# Substitutions in an antibody Fv against a Roadblock/LAMTOR2 domain protein

The target was a Roadblock/LAMTOR2 domain-containing protein from Caballeronia: MTINSEVASEPQESPPESLRTLAAHLERALDAGRNVVLMRRDAESFSVCLGNPENEDDKLKSLGTLTASTVNEILESTRAGANRLSVGDEEYRFFRSFTQIDNVGAVVFAPA

The starting design was an antibody Fv: VH: QVQLKESGPGLVQPSQTLSLTCTVSGFSVTNSTFNWVRQATGRGLEWMGGVRPQRGPVYNSALKSRLTITRDTSKSQVFLKMHSLQSEDTATYYCARTTYSDDTYTYSMDAWGQGTTVTVSS VL: DIQMTQSPASLSASLGETVTIECRASEDISDDLAWYQQKPGKSPQLLIYNADNLETGVPSRFSGSGSGTQYSLKINSLQSEDVASYFCQHLYLHMWTFGGGTKLELK

This is the structural model for those sequences.
């Protein structure tokens, strides 16, 4: 998607709340030197954690939950691999991947 | 014990550039975010922006076009430079440290300087 | 940008009363909210972080509550040293905003 070629609309339009929520967690992850990890908790919700799941010594720290609806929007609005997300004057670069933690599927957002 | 002290010119003419210094002691400027916050007499607090440890500075969008915030880790100092001063920029300017809570992963400004008053007058 | 609306702008109360100050965010800030006290002629001081966590050394008569877009600061059993201006601040994302402040005076 070209950022400027289709801009007849306002170039400063804010991203949806789901992506701003992801950006807020990415801020915390950047300052902690960790990744954002989403793990399904039940049919309606996901746990939001900070950690590095590939490092066995780095325990995941739960920050709370997101609705499955919010997580689905995040997944539909991001891609596997490299992403860029603009919020205001900040650009967040991250890598989205999938893994398993204790046989539970996990989506990982690793800041670049 | 963290101490922050602001210094600057006190009186500046309109259209000139403001330069302020925050001197930090008792803590490293390398590992924390430091902010500038201003308060006009009898008014509220306005966050102006800050310098982050490993990322670029952040600015209040209303001030971004004329504001630069930098740090010098070797001198334990944080700087504010703001161009095109007007009378509305008359305020007390505070330097403040952002802390990051390990138990909640949330932010707050837990250390503040005494402030330095800047008057913009012809 | 997220706007913070703080009320009331000024408040008079008697010693021993309970007072409440309100703060509303224009969007959900996920408890990324702090409260500050500024005594006359002094710098702000942190009271509460993460909406309801008391900073070390803050008297227990202060408490914070709220979630989403609505937050409150409560002062139980008002003391004379509580005469100050009080500010909320959101620290959500990277563009941070203070509320307009509440000046608390004794009757």
């Amino acid at each position: 998607m070209t950022i400027n070629s289709e801009v007849a609309s306002e170039p400063q339009e804010s991203p949806p709340e789901s992506l701003r929520t992801l950006a807020a967690h990415l801020e915390r992850a950047l300052d902690a030197g960790r990744n954002v990890v989403l793990m399904r908790r039940d049919a309606e919700s996901f746990s939001v954690c900070l950690g590095n799941p590939e490092n066995e010594d780095d325990k995941l720290k739960s920050l709370g939950t997101l609705t499955a609806s919010t997580v689905n929007e995040i997944l539909e609005s991001t891609r596997a691999g490299a992403n860029r997300l603009s919020v205001g004057d900040e650009e967040y670069r991250f890598f989205r991947s999938f893994t398993q933690i204790d046989n539970v599927g996990a989506v990982v957002f690793a800041p670049a | 014990q963290v101490q922050l002290k602001e210094s600057g010119p006190g009186l500046v003419q309109p259209s000139q550039t403001l330069s302020l210094t925050c001197t930090v002691s008792g803590f490293s400027v390398t590992n924390s975010t430091f902010n500038w916050v201003r308060q006009a007499t009898g008014r509220g607090l306005e966050w102006m922006g800050g310098v982050r440890p490993q990322r670029g500075p952040v600015y209040n969008s209303a001030l971004k076009s004329r504001l630069t915030i930098t740090r010098d880790t070797s001198k334990s100092q944080v700087f504010l430079k703001m161009h095109s001063l007007q009378s509305e920029d008359t305020a007390t300017y505070y330097c403040a440290r952002t802390t990051y809570s390990d138990d909640t992963y949330t932010y707050s400004m837990d250390a503040w300087g005494q402030g330095t008053t800047v008057t913009v007058s012809s | 940008d997220i706007q913070m609306t703080q009320s009331p702008a000024s408040l008079s109360a008697s010693l021993g009363e309970t007072v409440t100050i309100e703060c509303r965010a224009s969007e959900d800030i996920s408890d990324d909210l702090a409260w500050y006290q500024q005594k006359p002629g002094k710098s702000p001081q942190l009271l509460i972080y993460n909406a309801d966590n008391l900073e070390t050394g803050v008297p227990s008569r202060f408490s914070g509550s709220g979630s989403g877009t609505q937050y409150s600061l409560k002062i139980n059993s008002l003391q004379s040293e509580d005469v100050a201006s009080y500010f909320c601040q959101h620290l959500y994302l990277h563009m941070w905003t203070f509320g307009g402040g509440t000046k608390l005076e004794l009757k």

The site centred on a target helix presenting Arg20, Ala24, Glu27, Arg28 and Asp31. Nearby lay the acidic pair Asp89 and Glu90, and a strand surface formed by Leu50, Lys61 and Leu63.

Antibody residues are marked HC (heavy chain) or LC (light chain) and numbered sequentially along each chain; unmarked residues are the target's. Every structure and binding outcome here was computed, and none was measured.

## HC R52H/Y107L and LC Y92V

HC Arg52 formed salt bridges with Glu27 and Glu90, HC Tyr107 hydrogen-bonded to Asp31 and the Glu27 backbone, and LC Tyr92 rested against Ala24. By the model's reckoning, this candidate bound far more weakly than the starting design. It could not be placed reliably on the target. Lost polar contacts were a likely cause, though no single substitution could be blamed.

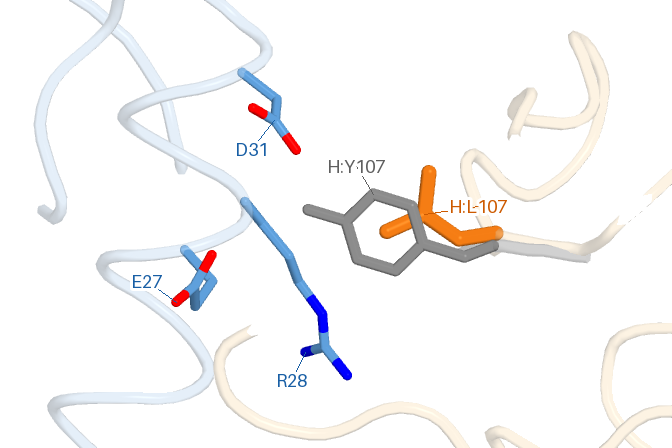
HC Y107L is laid onto the earlier pose near Glu27, Arg28 and Asp31, with the old side chain gray, the new one orange and target residues blue. Only one of the repeated predictions is pictured each time, with dashes for its possible hydrogen bonds; some don't hold up in repeat predictions, and the text doesn't count them.

## HC D103G/Y105V/Y107L

HC Asp103 grazed Lys61, HC Tyr105 lay across Leu50, Lys61 and Leu63, and HC Tyr107 held Glu27 and Asp31. Replacing all three brought a large predicted loss of binding. Again no dependable pose emerged, perhaps because the smaller side chains could not cover the surface the two rings had occupied.

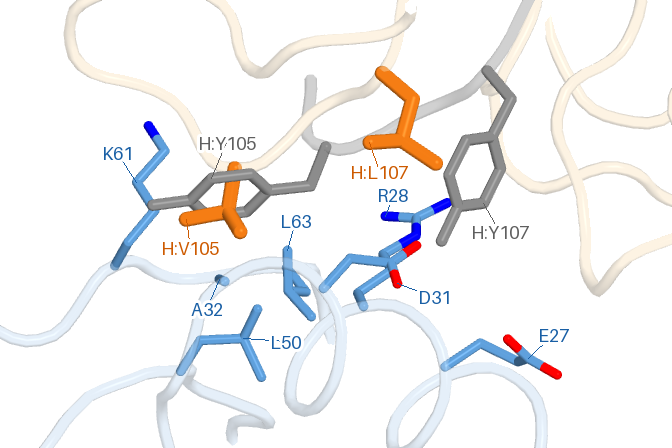
HC Y105V/Y107L is shown with Glu27, Arg28, Asp31, Leu50, Lys61 and Leu63.

## LC D31N

LC Asp31, in CDR-L1, had no lasting contact with the target. With asparagine there, the modelled Fv was about as tight a partner as before. The amide found no contact either, suggesting that this charge mattered little, and the starting sequence remained the working design.

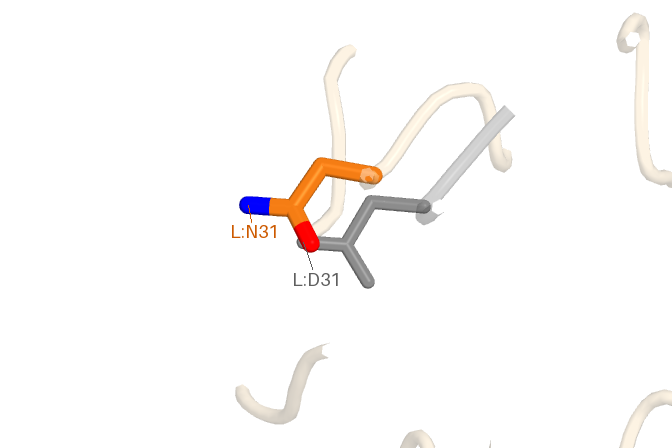
LC D31N is shown with no target residue close enough to draw.

## HC T33R

HC Thr33, in CDR-H1, did not steadily engage the target. The prediction for arginine was an improvement, and this candidate became the working design. HC Arg33 lay against Glu27 and formed salt bridges with both Glu27 and Asp31, while neighbouring hydrogen bonds rearranged. Its length and positive charge probably let it exploit acids that threonine could not reach.

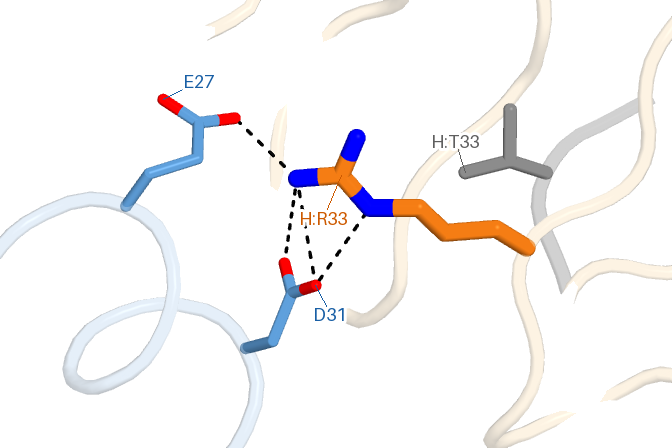
HC T33R is shown with Glu27 and Asp31.

## HC R52N/Y105Q/Y107N

HC Arg52 paired with Glu27 and Glu90, HC Tyr105 covered Lys61 and Leu63, and HC Tyr107 contacted Arg28 and Asp31. With three amides in their place, the Fv was expected to bind far worse. HC Asn52 hydrogen-bonded to Asp31, but the other two only skimmed the target, and HC Arg33 lost Glu27. Reduced charge pairing and aromatic packing may both have contributed.

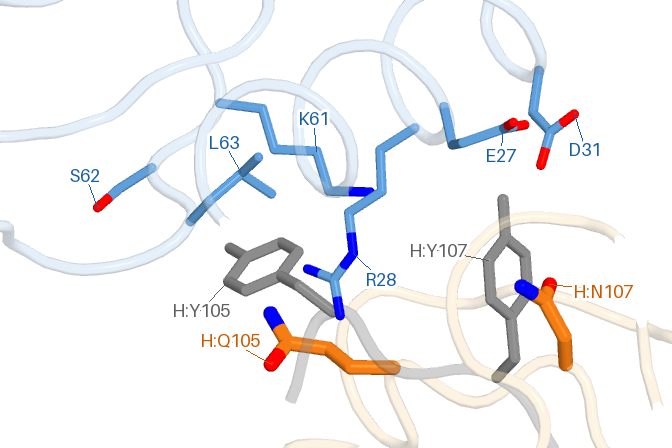
HC Y105Q/Y107N is shown with Arg28, Asp31, Lys61, Ser62 and Leu63.

## HC Y107R

HC Tyr107, in CDR-H3, leaned on Arg28 and hydrogen-bonded to Asp31. Predicted binding with arginine was essentially unchanged, so tyrosine stayed. HC Arg107 lay against Asp31 and formed a salt bridge with it, which plausibly offset the loss of the ring.

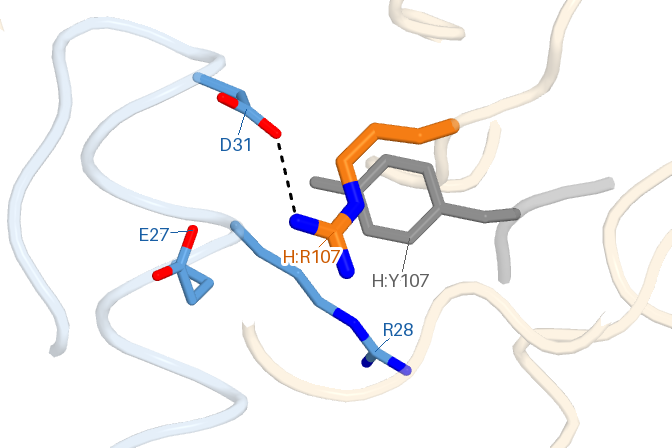
HC Y107R is shown with Glu27, Arg28 and Asp31.

## HC Y100F

HC Tyr100, in CDR-H3, had touched the helix at the start but had no steady contact in the working design. The model rated the phenylalanine candidate a stronger binder, and it was carried forward. HC Phe100 settled against Arg28, Asp31 and Ala32, and HC Tyr105 gained a hydrogen bond to Arg34. Removing the hydroxyl may have helped the ring seat in this setting.

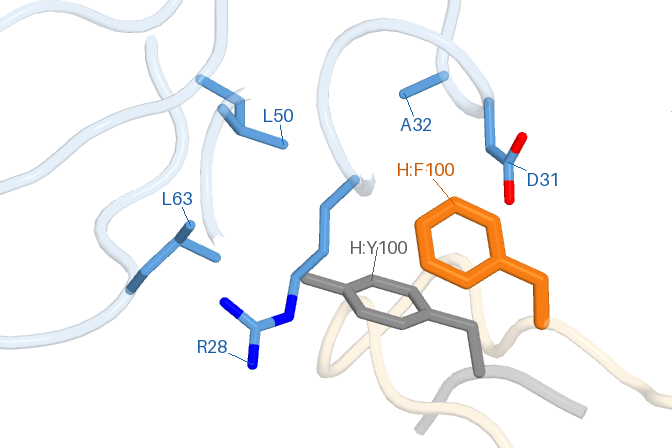
HC Y100F is shown with Arg28, Asp31 and Ala32.

## LC Y92A

LC Tyr92, in CDR-L3, rested against Ala24. Trimming it to alanine resulted in a predicted loss of binding. LC Ala92 merely brushed Arg28, and LC Leu93 lost contact with Val87. A methyl group was probably too small to fill this part of the interface.

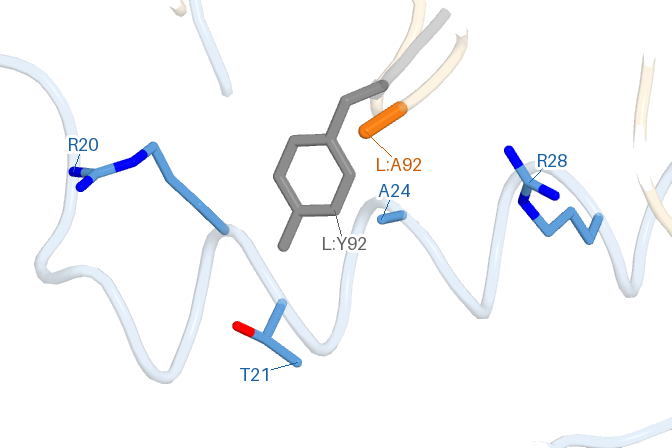
LC Y92A is shown with Arg20, Thr21, Ala24 and Arg28.

## HC R52Y and LC D28H/L93I

HC Arg52 bridged Glu27 and Glu90, LC Asp28 sat near the like-charged Glu17, and LC Leu93 nestled among Arg20, Ala23, Ala24 and Val87. Together, the substitutions made the modelled Fv a far looser partner. HC Tyr52 and LC His28 made no stable contacts, and LC Ile93 kept only Ala24. Lost salt bridges and packing presumably outweighed any relief from repulsion.

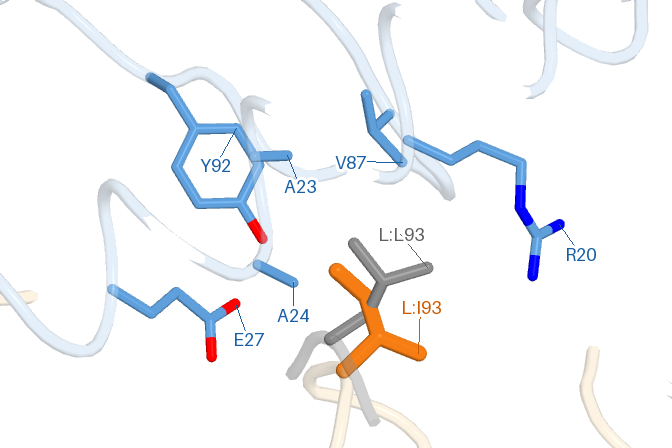
LC L93I is shown with Arg20, Ala23, Ala24 and Val87.

## HC D102N

HC Asp102, in CDR-H3, had no persistent target contact. Asparagine amounted to a neutral change in the prediction and was not kept. It only grazed Ala32, consistent with a peripheral position.

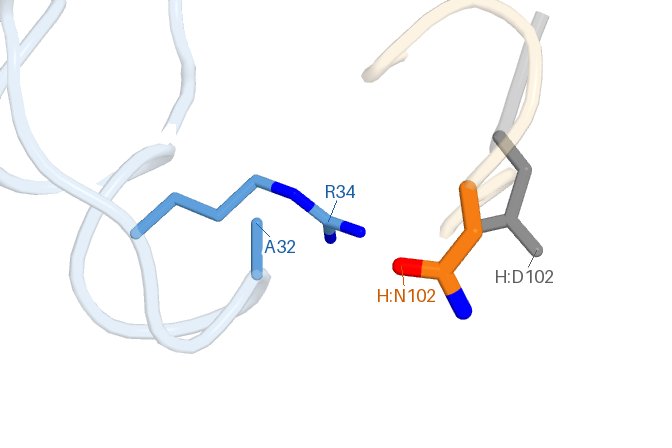
HC D102N is shown with Ala32 and Arg34.

## LC D32N/Y92P/L93G

LC Asp32 formed a salt bridge with Arg28, while LC Tyr92 and LC Leu93 covered the patch around Ala24. With these three replaced, the Fv was expected to bind worse. LC Asn32 held Arg28 by a hydrogen bond instead, and the proline and glycine scarcely reached the helix. The missing charge, reduced bulk or altered loop flexibility could each have played a part.

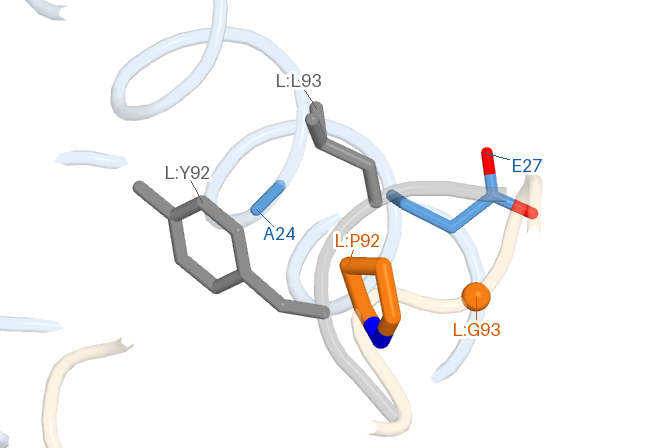
LC Y92P/L93G is shown with Ala24 and Glu27, the old binder laid onto the new pose.

## HC Y107P

HC Tyr107 lay against Arg28 and Asp31, hydrogen-bonding to the latter. With proline, computed binding weakened relative to the working design. HC Pro107 retained only Arg28, and HC Arg33 also lost its salt bridge to Asp31. Proline cannot donate a hydrogen bond and may have reshaped the loop.

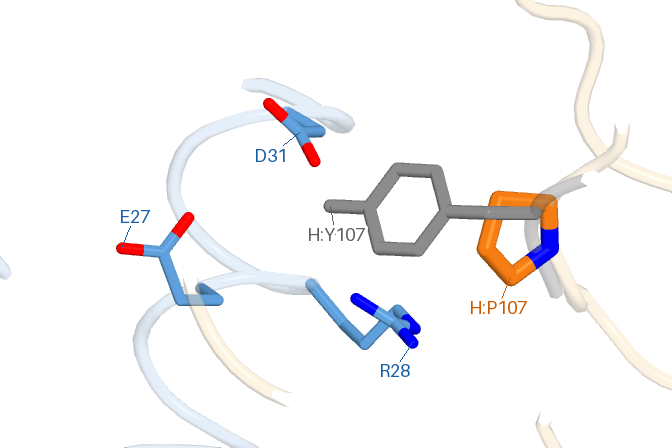
HC Y107P is shown with Glu27, Arg28 and Asp31.

## HC Q54R/T106H and LC L91Y

HC Gln54 in CDR-H2, HC Thr106 in CDR-H3 and LC Leu91 in CDR-L3 all lacked steady target contacts. By the model's reckoning, this candidate was a stronger binder, and it became the working design. HC Arg54 hydrogen-bonded to the Asp31 backbone and lay over Ala32 and Gly33, while HC Pro53 gained contact with Asp31. HC His106 and LC Tyr91 each brushed Arg28. The broader footprint may have helped, but the substitutions arrived together and none could be credited alone.

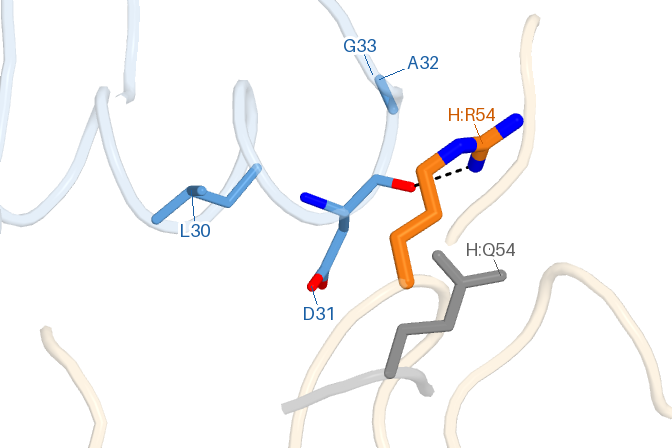
HC Q54R is shown with Leu30, Asp31, Ala32 and Gly33.

## HC R54K

HC Arg54 contacted Asp31, Ala32 and Gly33 at the end of the helix. Exchanging it for lysine brought no appreciable change in predicted binding, and arginine stayed. HC Lys54 kept the charge but no lasting contact, suggesting that those contacts were dispensable.

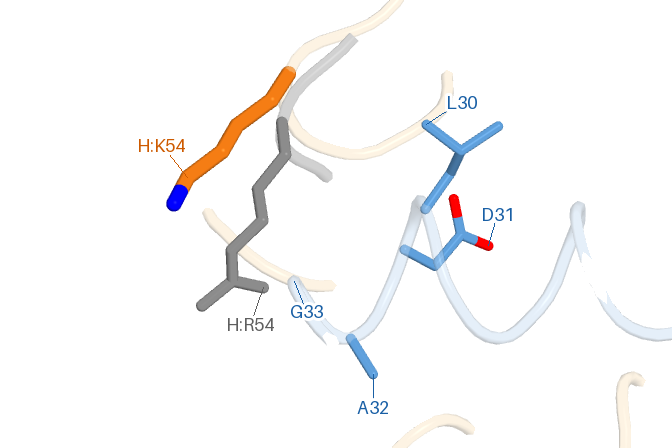
HC R54K is shown with Leu30, Asp31, Ala32 and Gly33.

## HC Y107D

HC Tyr107 now hydrogen-bonded to Asp31 and the backbones of Glu27 and Arg28, while resting on Arg28 and Asp31. Aspartate made the Fv a far looser partner in the model. HC Asp107 put a negative charge beside Asp31, HC Phe100 lost Arg28, and LC His94 lost Val87. Repulsion probably compounded the loss of the ring, since arginine had been tolerated here.

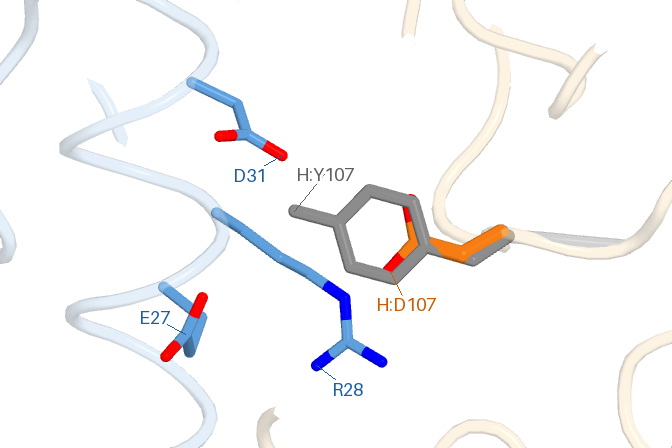
HC Y107D is shown with Glu27, Arg28 and Asp31.

## HC F100Y

HC Phe100 sat against Arg28, Asp31 and Ala32. Restoring tyrosine was predicted to be roughly neutral, and phenylalanine was retained. HC Tyr100 made no steady contact, so the contacts did not explain the result. Phenylalanine's earlier advantage may have depended on the surrounding sequence.

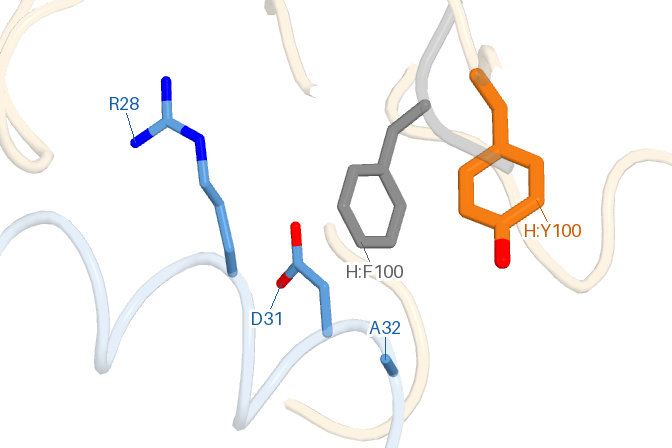
HC F100Y is shown with Arg28, Asp31 and Ala32.

## HC R54G

HC Arg54 held the Asp31 backbone and covered Ala32 and Gly33. With glycine in its place, the Fv was expected to bind about as well, and the working design stood. HC Gly54 had no stable contact, although HC Arg33 regained packing against Glu27, as did HC Lys64 against Asp89. The arginine side chain therefore seemed unnecessary for the earlier gain.

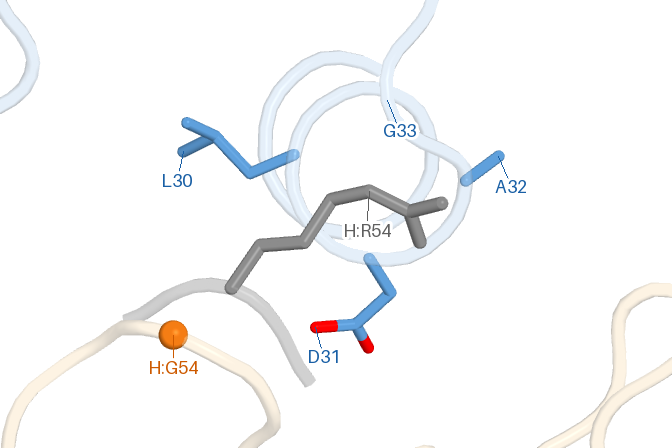
HC R54G is shown with Leu30, Asp31, Ala32 and Gly33.

## The final design: HC T33R/Q54R/Y100F/T106H and LC L91Y

The best design overall had a confidently modelled interface and was predicted to bind far better than the start: VH: QVQLKESGPGLVQPSQTLSLTCTVSGFSVTNSRFNWVRQATGRGLEWMGGVRPRRGPVYNSALKSRLTITRDTSKSQVFLKMHSLQSEDTATYYCARTTFSDDTYHYSMDAWGQGTTVTVSS VL: DIQMTQSPASLSASLGETVTIECRASEDISDDLAWYQQKPGKSPQLLIYNADNLETGVPSRFSGSGSGTQYSLKINSLQSEDVASYFCQHYYLHMWTFGGGTKLELK

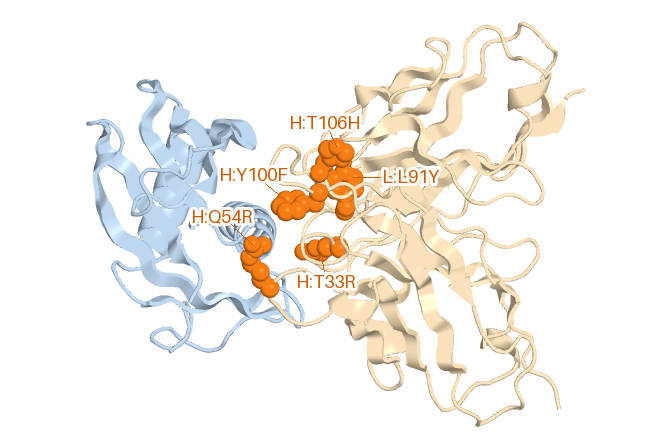
The whole final complex is shown with the target pale blue, the binder pale orange and side chains that differ from the start as orange spheres.

The predictions favored long, positive side chains facing Glu27, Asp31 and Glu90. HC Arg33 was the clearest individual gain. HC Arg52 and HC Arg55 completed the cluster, though the former was changed only in combinations and the latter never. HC 107 suited a large hydrogen-bond donor for Asp31, either tyrosine or arginine.

Around that core, the favored designs kept bulky packing groups: an aromatic ring at HC 100, HC Tyr105 on the strand surface, and LC Tyr92 and LC Leu93 over Ala24. They also kept LC Asp32 opposite Arg28. HC 54, HC 102 and LC 31 tolerated the substitutions tried. The predictions argued against aspartate or proline at HC 107, alanine at LC 92, and combinations that stripped away several salt bridges or packing side chains at once.